# Fitting a nanobody to the archaeal RNA polymerase subunit Rpo11

The site on Rpo11, a subunit of archaeal DNA-directed RNA polymerase, poses a problem of mixed chemistry. Its helices, strands and loops present nonpolar side chains beside charged and polar groups. A binder must cover the former without leaving the latter short of water or hydrogen-bond partners.

Target sequence: MKINILERSDKEIYVEMDITDMTLLHPLVEVLIRDKTVDVAEYKIGHPELDKPVLHVKTKSGKPETAIKRASKNIIETFTDLKAGFEKEF

Starting nanobody (VHH) sequence: EVQLVESGGGLVQPGGSLRLSCAASGGSLGLDIIGWFRQAPGKEREFVAAILAFFKVTAYADSVKGRFTISADNSKNTAYLQMNSLKPEDTAVYYCAKVTVGGAADWGQGTLVTVSS

Folding the sequences together gives this model.
Amino acid sequence: MKINILERSDKEIYVEMDITDMTLLHPLVEVLIRDKTVDVAEYKIGHPELDKPVLHVKTKSGKPETAIKRASKNIIETFTDLKAGFEKEF
Amino acid sequence: EVQLVESGGGLVQPGGSLRLSCAASGGSLGLDIIGWFRQAPGKEREFVAAILAFFKVTAYADSVKGRFTISADNSKNTAYLQMNSLKPEDTAVYYCAKVTVGGAADWGQGTLVTVSS
């Protein structure tokens, strides 16, 4: 799966996502919105059969790529924290 | 619907290496978190390693840092766990999992790793 950057500047990025499972898109955007360095975080899906999701991130400070990686790390760490509470039947 | 199949388990001596594979079918790895967990006899299932395949962000349990490496090959829809410098305490059934929103997970059936002299 390849990351396709549609547009990029110093503080703004649009990333086309070649994905079929969008389960983590909404949590990713929610983490990004709460990041103090982020001005805009959103995703657009378009036509489900013709268009791929596009992640749009604009930062007040720092690069948008750094904010995306930080948000991704937060999500993974949340996953690792939940592992201890899961029963085998889940 | 995504199905996960683990492979690569077996018997290995202490200090040895194994590579586990987790093949996903019915979907892409995408933004999913693919994790490896293990369960030793009489113990709770514990986290080993995770990767967010799209951004290649990884996390490891402290007990395996420096010895285990998680990776993903998105073209093959497969995640890997390279396990080096294996110890008897690494003996467990290893499960891969795909995590969904809200913490629910799709689990594989597991692969047994036995580290014994």

All structures and binding changes here are computed predictions, not observations. Residues are numbered sequentially along each chain, not by an antibody scheme. Each round makes one substitution in the binder, in its framework or a complementarity-determining region (CDR), and compares the variant with the running best, initially the starting design.

## Round 1: A105V

The binder's A105, in CDR3, has no lasting contact with the target. On this prediction, A105V would make binding weaker. The variant cannot be placed reliably on the target, so contacts do not explain the loss. Alanine stays.

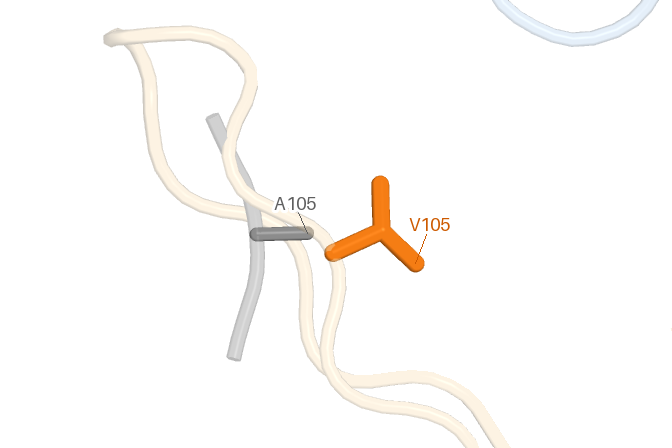
A105V, with the old side chain gray and the new one orange; target residues, blue in close-ups, are too distant to appear here. Each close-up shows one of several predicted models, with close polar atoms joined by dashes; the text goes by what most predictions agree on, which may be fewer bonds.

## Round 2: G103E

G103, also in CDR3, grazes the target's L82. Following G103E, the binder is predicted to bind more weakly, and glycine is kept. The variant's position is uncertain, but a carboxylate may be unwelcome beside leucine, or the loop may need glycine's flexibility.

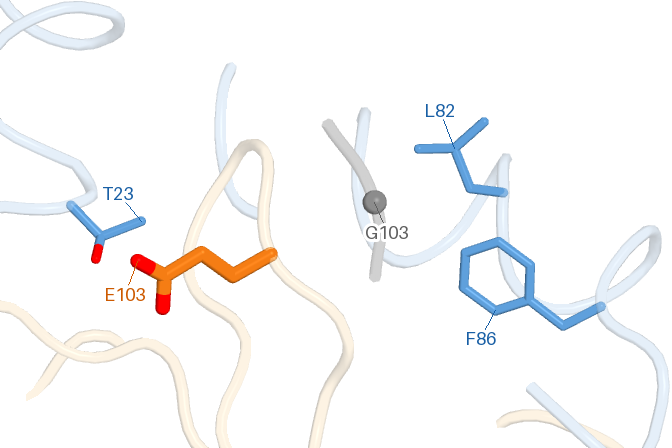
G103E, laid onto the earlier design's pose, with target residues T23, L82 and F86.

## Round 3: I33M

In CDR1, I33 rests against the target's L24, I75, I76 and F79. The I33M variant's predicted binding is weaker than that of the running best, which stands. No dependable arrangement emerges. Methionine is also nonpolar, so the loss suggests that this helical patch prefers isoleucine's particular shape.

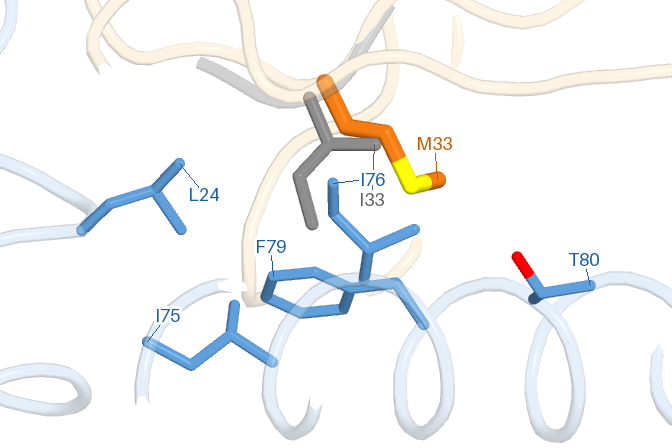
I33M with target residues L24, I75, I76, F79 and T80.

## Round 4: G30R

G30 of CDR1 lightly brushes the target's M1 and I19. In the model, G30R would weaken binding, so it is dropped. The new contacts are unresolved, though a position holding only glycine may have little room for a side chain.

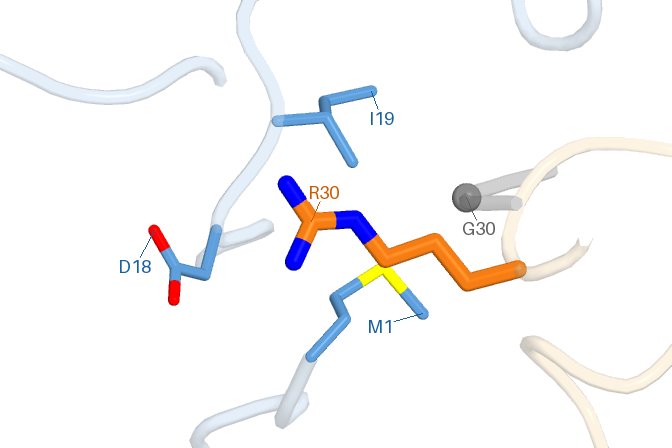
G30R with target residues M1, D18 and I19.

## Round 5: T58G

The framework residue T58 makes a backbone hydrogen bond to the target's K73. Following T58G, the binder is predicted to bind more strongly, and this variant becomes the running best.

G58 loses that bond and only skims the target's K73 and I76. Elsewhere, the binder's L52, A59 and V99 gain packing against the target's I75, K73 and T80, respectively. Binder I33 leaves target F79, and binder V101 leaves target L24 and P27. Glycine may let the nanobody settle differently against the helix, in a fit that outweighs the lost contacts.

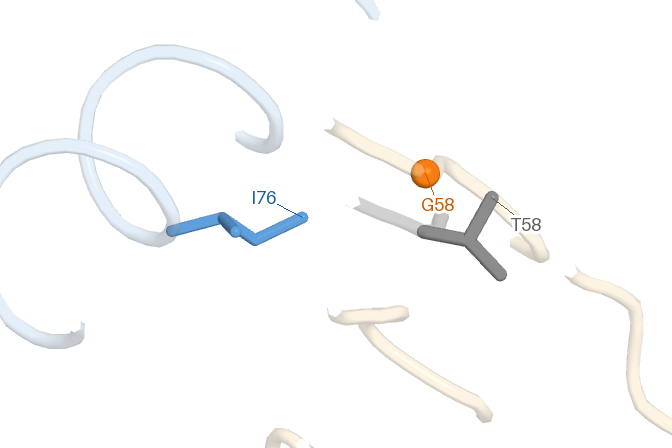
T58G with target residue I76.

## Round 6: F55L

F55, in CDR2, lies against the target's L28 and I68. The F55L variant's computed binding is far weaker than that of the running best, so phenylalanine remains. No trustworthy placement is found. Leucine preserves nonpolar character but probably lacks the ring's reach and broad face.

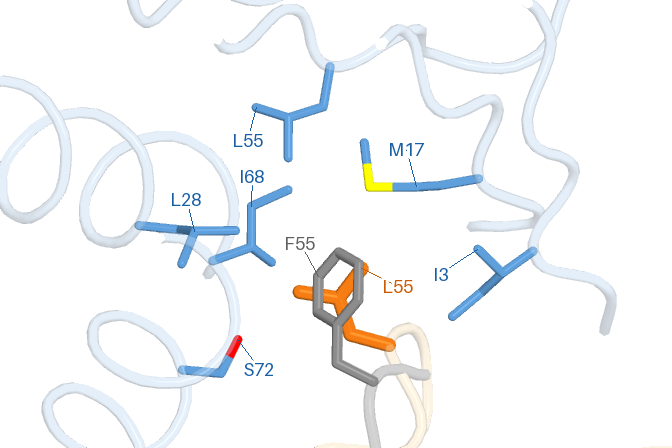
F55L with target residues including M17, L28, L55 and I68.

## Round 7: F54R

Its CDR2 neighbour F54 nestles among the target's M1, I3, V15, M17 and I19. On this prediction, F54R would make binding much weaker, and it is discarded. The resulting complex is uncertain, but burying a charge among these nonpolar side chains is likely to be costly.

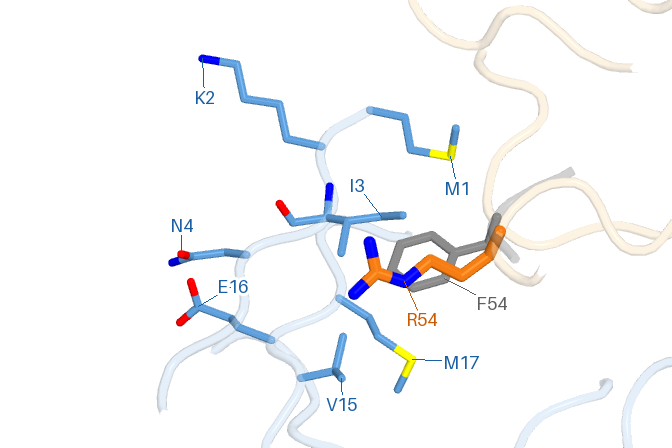
F54R, laid onto the earlier design's pose, with target residues including M1, I3, V15 and M17.

## Round 8: I51D

I51 of CDR2 makes only glancing contact with the target's I76. Following I51D, the binder is expected to bind far more weakly, so isoleucine stays. The model offers no reliable contacts. This position usually faces a nanobody's core, where aspartate could disturb the support for CDR2.

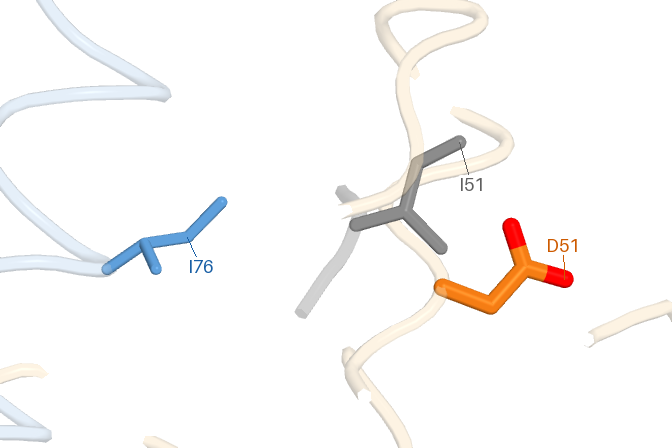
I51D with target residue I76.

## Round 9: V57L

V57, in CDR2, sits against a target helix at K69, S72, K73 and I76. For the V57L variant, predicted binding falls far below that of the running best, and valine is retained. No clear binding geometry results. The longer leucine may not fit so close to the helix.

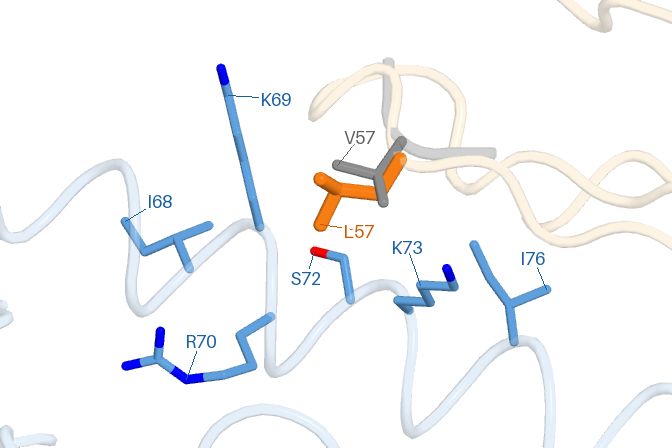
V57L, laid onto the earlier design's pose, with target residues including K69, S72, K73 and I76.

## Round 10: A53S

A53 belongs to CDR2 but makes no consistent contact with the target. On this prediction, A53S would make binding stronger, and it joins T58G in the running best.

Serine has no steady target contact either. However, the binder's L31 and F55 both reach the target's M17, while F55 gives up the target's L28. The benefit therefore seems indirect, perhaps because the hydroxyl alters how the loop sits.

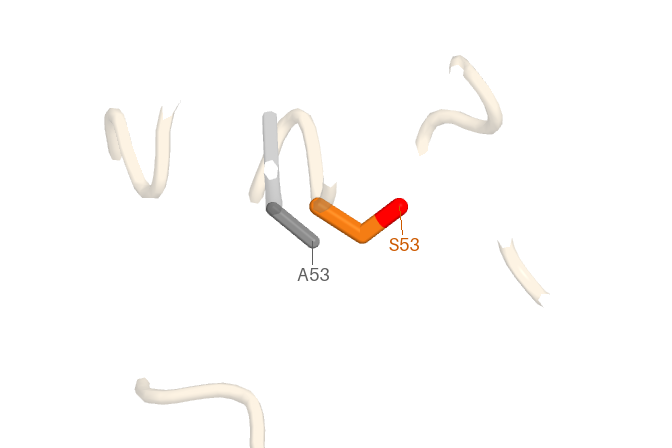
A53S, with no target residue near enough to draw.

## Round 11: T100S

T100, in CDR3, lightly touches the target's T23, L24 and F79. Following T100S, the binder is predicted to bind more strongly. The running best becomes A53S/T58G/T100S.

Serine keeps the same faint contacts, but in CDR1 the backbone of L29 now hydrogen-bonds to the backbone of the target's T20 and D21. The binder's L31 and F55 lose target M17, and binder F54 loses target V15. Removing a methyl group may allow a shift that pairs the backbones, satisfying polar groups on the target loop at some cost in packing.

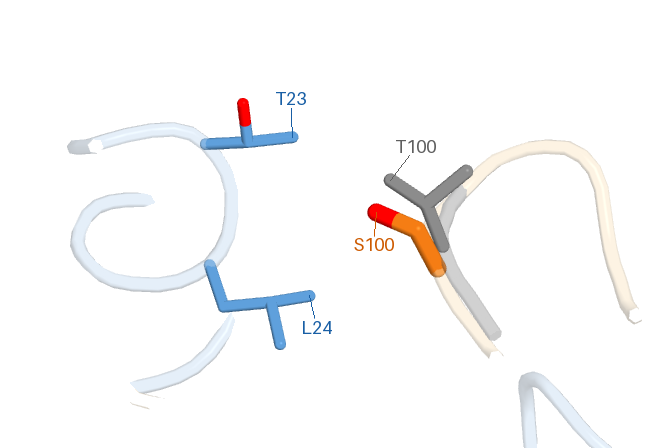
T100S with target residues T23 and L24.

## Round 12: V101F

V101 of CDR3 now leans on the target's T23 and F79. The V101F variant's modelled binding is much weaker than that of the running best, which is unchanged. Its placement is doubtful, but the ring may be too bulky for the space valine occupies.

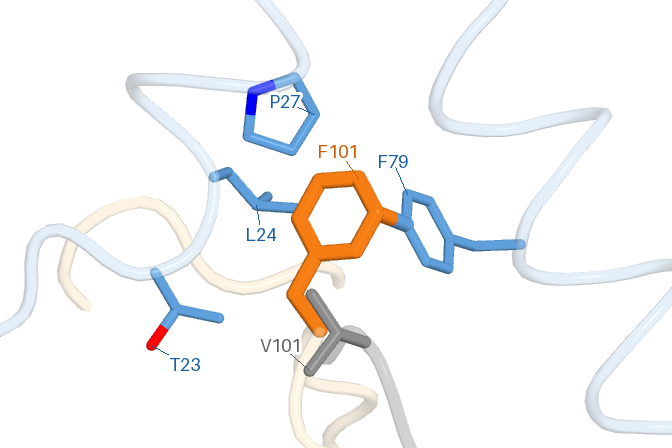
V101F with target residues T23, L24, P27 and F79.

## Round 13: F54V

In the running best, F54 of CDR2 contacts the target's M1, I3, M17 and I19. In the model, F54V would greatly weaken binding, so the ring stays.

Valine only grazes the target's K2, I3 and I19. Binder L29 loses its backbone bonds, and binder L52 leaves target I75. Together with F54R, this suggests that the patch needs a side chain both large and nonpolar.

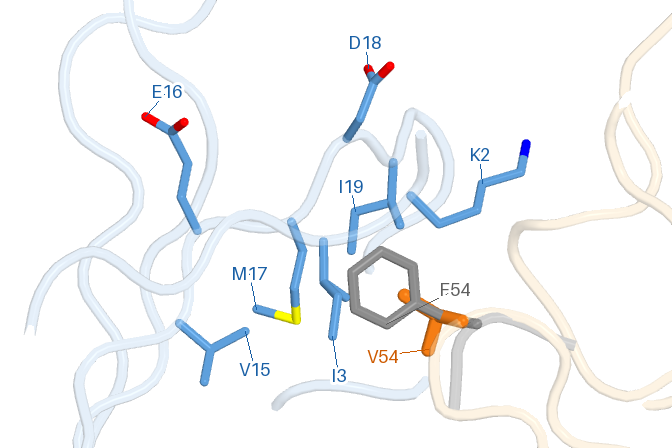
F54V with target residues including K2, I3, M17 and I19.

## Round 14: L31S

L31, in CDR1, packs against the target's L24 and L25. Following L31S, the binder is predicted to bind far more weakly, and leucine is kept.

Serine meets the target's I19 instead. Binder F55 regains target L28, but binder L29 loses its backbone bonds and binder L52 loses target I75. A small polar residue probably cannot cover the target's leucines or hold CDR1 in place.

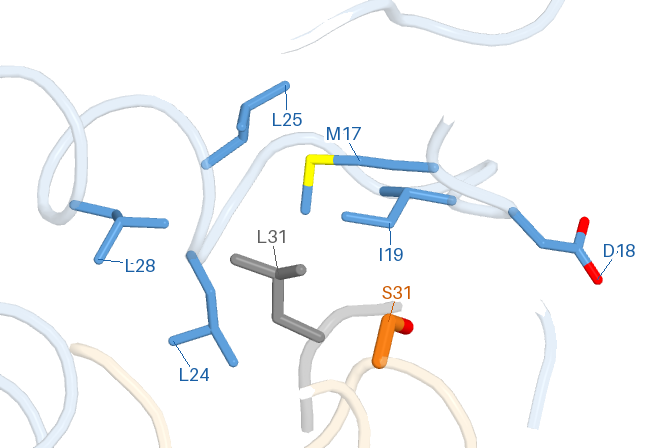
L31S with target residues including I19, L24, L25 and L28.

## Round 15: G30S

G30 of CDR1 now skims the target's M1, I19 and D21. The G30S variant's computed binding is far weaker than that of the running best, so glycine remains.

Serine packs against the target's I19, and the binder's I33, F55 and V101 recover the target's F79, L28 and L24, respectively. Yet binder L29 loses its backbone bonds, and framework F47 leaves target L82. Since arginine also fares worse here, the loop may depend on glycine's small size or backbone freedom.

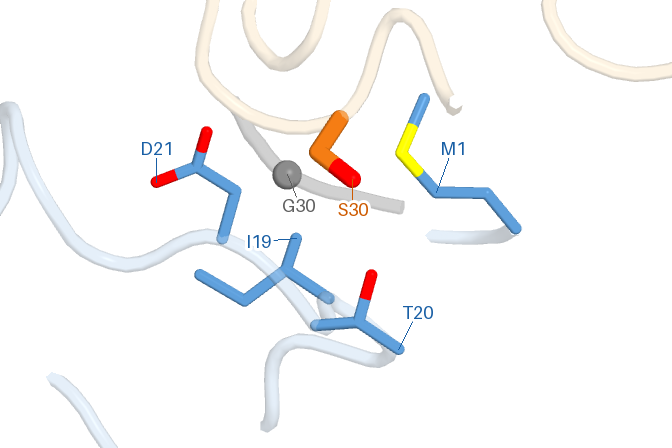
G30S with target residues M1, I19, T20 and D21.

## Round 16: L29I

L29, in CDR1, pairs its backbone with that of the target's T20 and D21. On this prediction, L29I would make binding much weaker, and it is set aside.

Isoleucine makes no lasting target contact. Binder V101 also loses target T23, although binder F55 regains target L28. Branching next to the backbone may disfavor the loop shape that leucine supports.

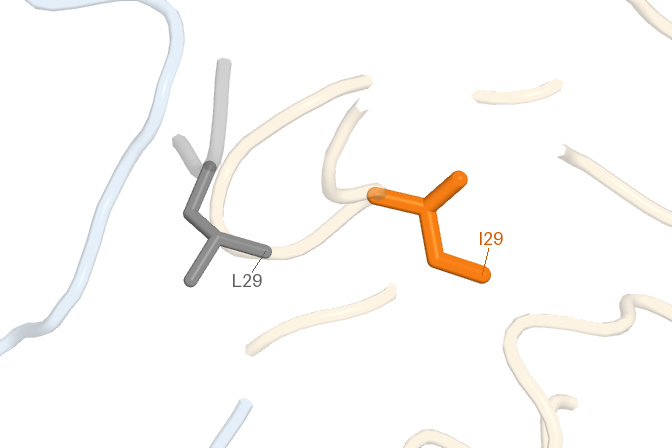
L29I, with the old binder laid onto the new pose and no target residue near enough to draw.

## Round 17: I33T

I33 of CDR1 now contacts the target's L24, I75 and I76. Following I33T, the binder is expected to bind far more weakly, so isoleucine stays. The variant has no reliable position. Threonine keeps the branching but is smaller and polar, whereas methionine keeps only the nonpolar character, so both shape and hydrophobicity appear to matter.

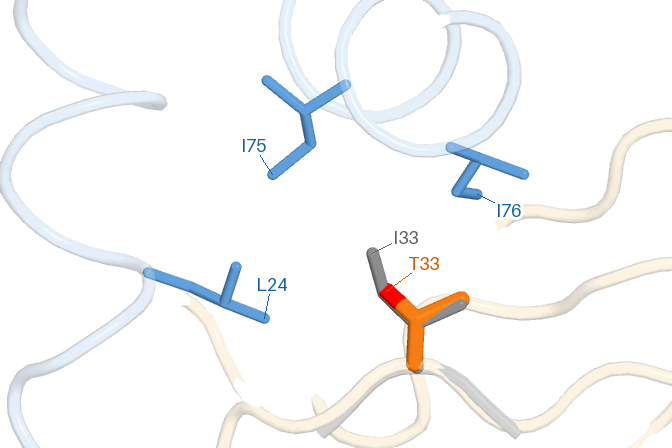
I33T, laid onto the earlier design's pose, with target residues L24, I75 and I76.

## Round 18: L29A

This substitution shortens the binder's L29, whose backbone bonds to the target's T20 and D21. The L29A variant's predicted binding is much weaker than that of the running best, which stands.

Alanine keeps those bonds and adds another to target T20. Binder I33 trades target I75 for F79, and binder V101 regains target L24. These contacts do not readily explain the loss. Leucine's side chain may help organize CDR1 itself.

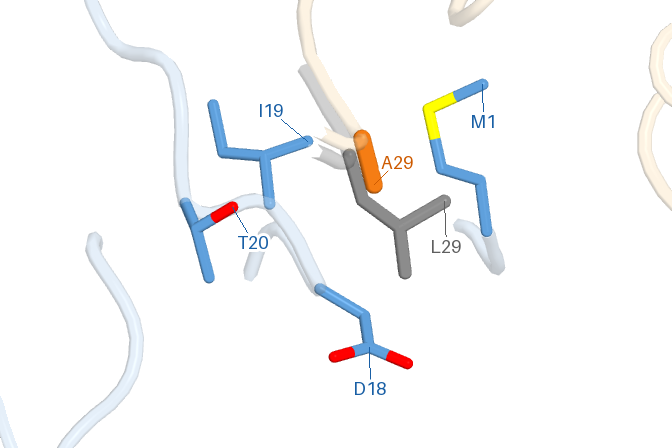
L29A with target residues M1, D18, I19 and T20.

## Round 19: L29M

Here methionine replaces the binder's L29, the backbone partner of the target's T20 and D21. On this prediction, L29M would make binding far weaker, and leucine is retained.

Methionine only brushes the target's M1, I19, T20 and D21. Binder L31 gains target M17, binder I33 trades target I75 for F79, and binder E44 forms a salt bridge with target K88. The binder's F47 and V99 lose the target's L82 and T80, respectively. All three replacements suggest a need for leucine's specific shape.

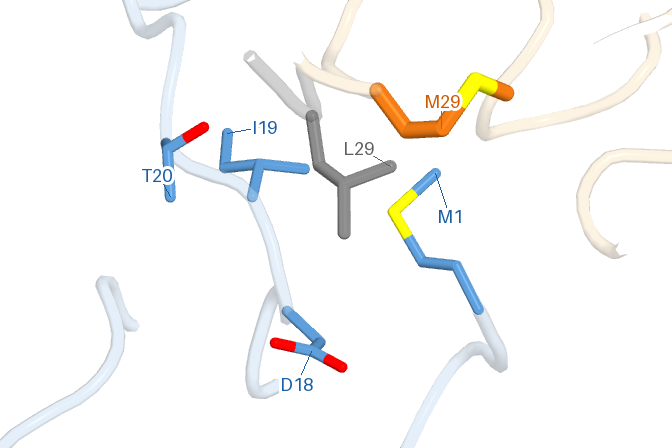
L29M with target residues M1, D18, I19 and T20.

## What this target wants from a binder

The overall best design is A53S/T58G/T100S. It is predicted to bind far more strongly than the starting design, with moderate confidence in the modelled interface.

Final sequence: EVQLVESGGGLVQPGGSLRLSCAASGGSLGLDIIGWFRQAPGKEREFVAAILSFFKVGAYADSVKGRFTISADNSKNTAYLQMNSLKPEDTAVYYCAKVSVGGAADWGQGTLVTVSS

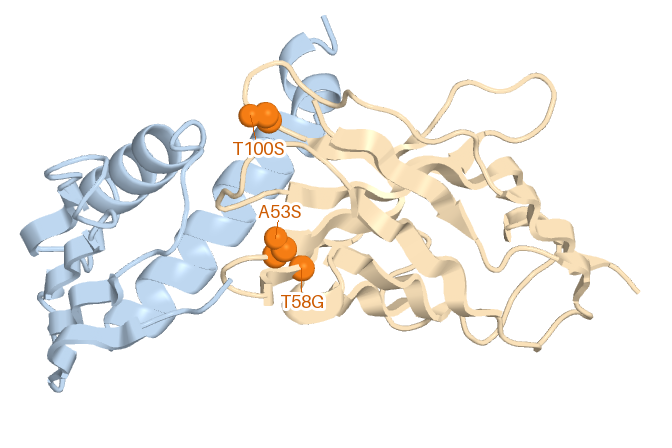
The final complex, with the target pale blue, the binder pale orange and the changes A53S/T58G/T100S as orange spheres.

The predictions favor a closely fitted, mostly nonpolar binding surface. In CDR2, they favor large aromatic side chains: F54 for the target's M1, I3, M17 and I19, and F55 for its I68. The binder's compact V57 suits the target helix at K69, S72 and K73. In CDR1, branched nonpolar L31 and I33 together cover the target's L24, L25, I75 and I76, while in CDR3 the modestly sized V101 meets the target's T23 and F79. The binder's F47, L52, A59 and V99 add packing, and its K98 forms a salt bridge with target D21, which also lies near the like-charged binder D32. None of these last six binder positions is tested.

The predictions also favor backbone pairing with the target's T20 and D21, with leucine at binder position 29 and glycine at 30. Small residues at binder positions 53, 58 and 100 seem to help indirectly. The changes to avoid, on these predictions, are placing charged or polar groups at the nonpolar anchors or binder I51, shrinking the CDR2 rings, enlarging binder V57 or V101, and treating nonpolar side chains of similar size as interchangeable.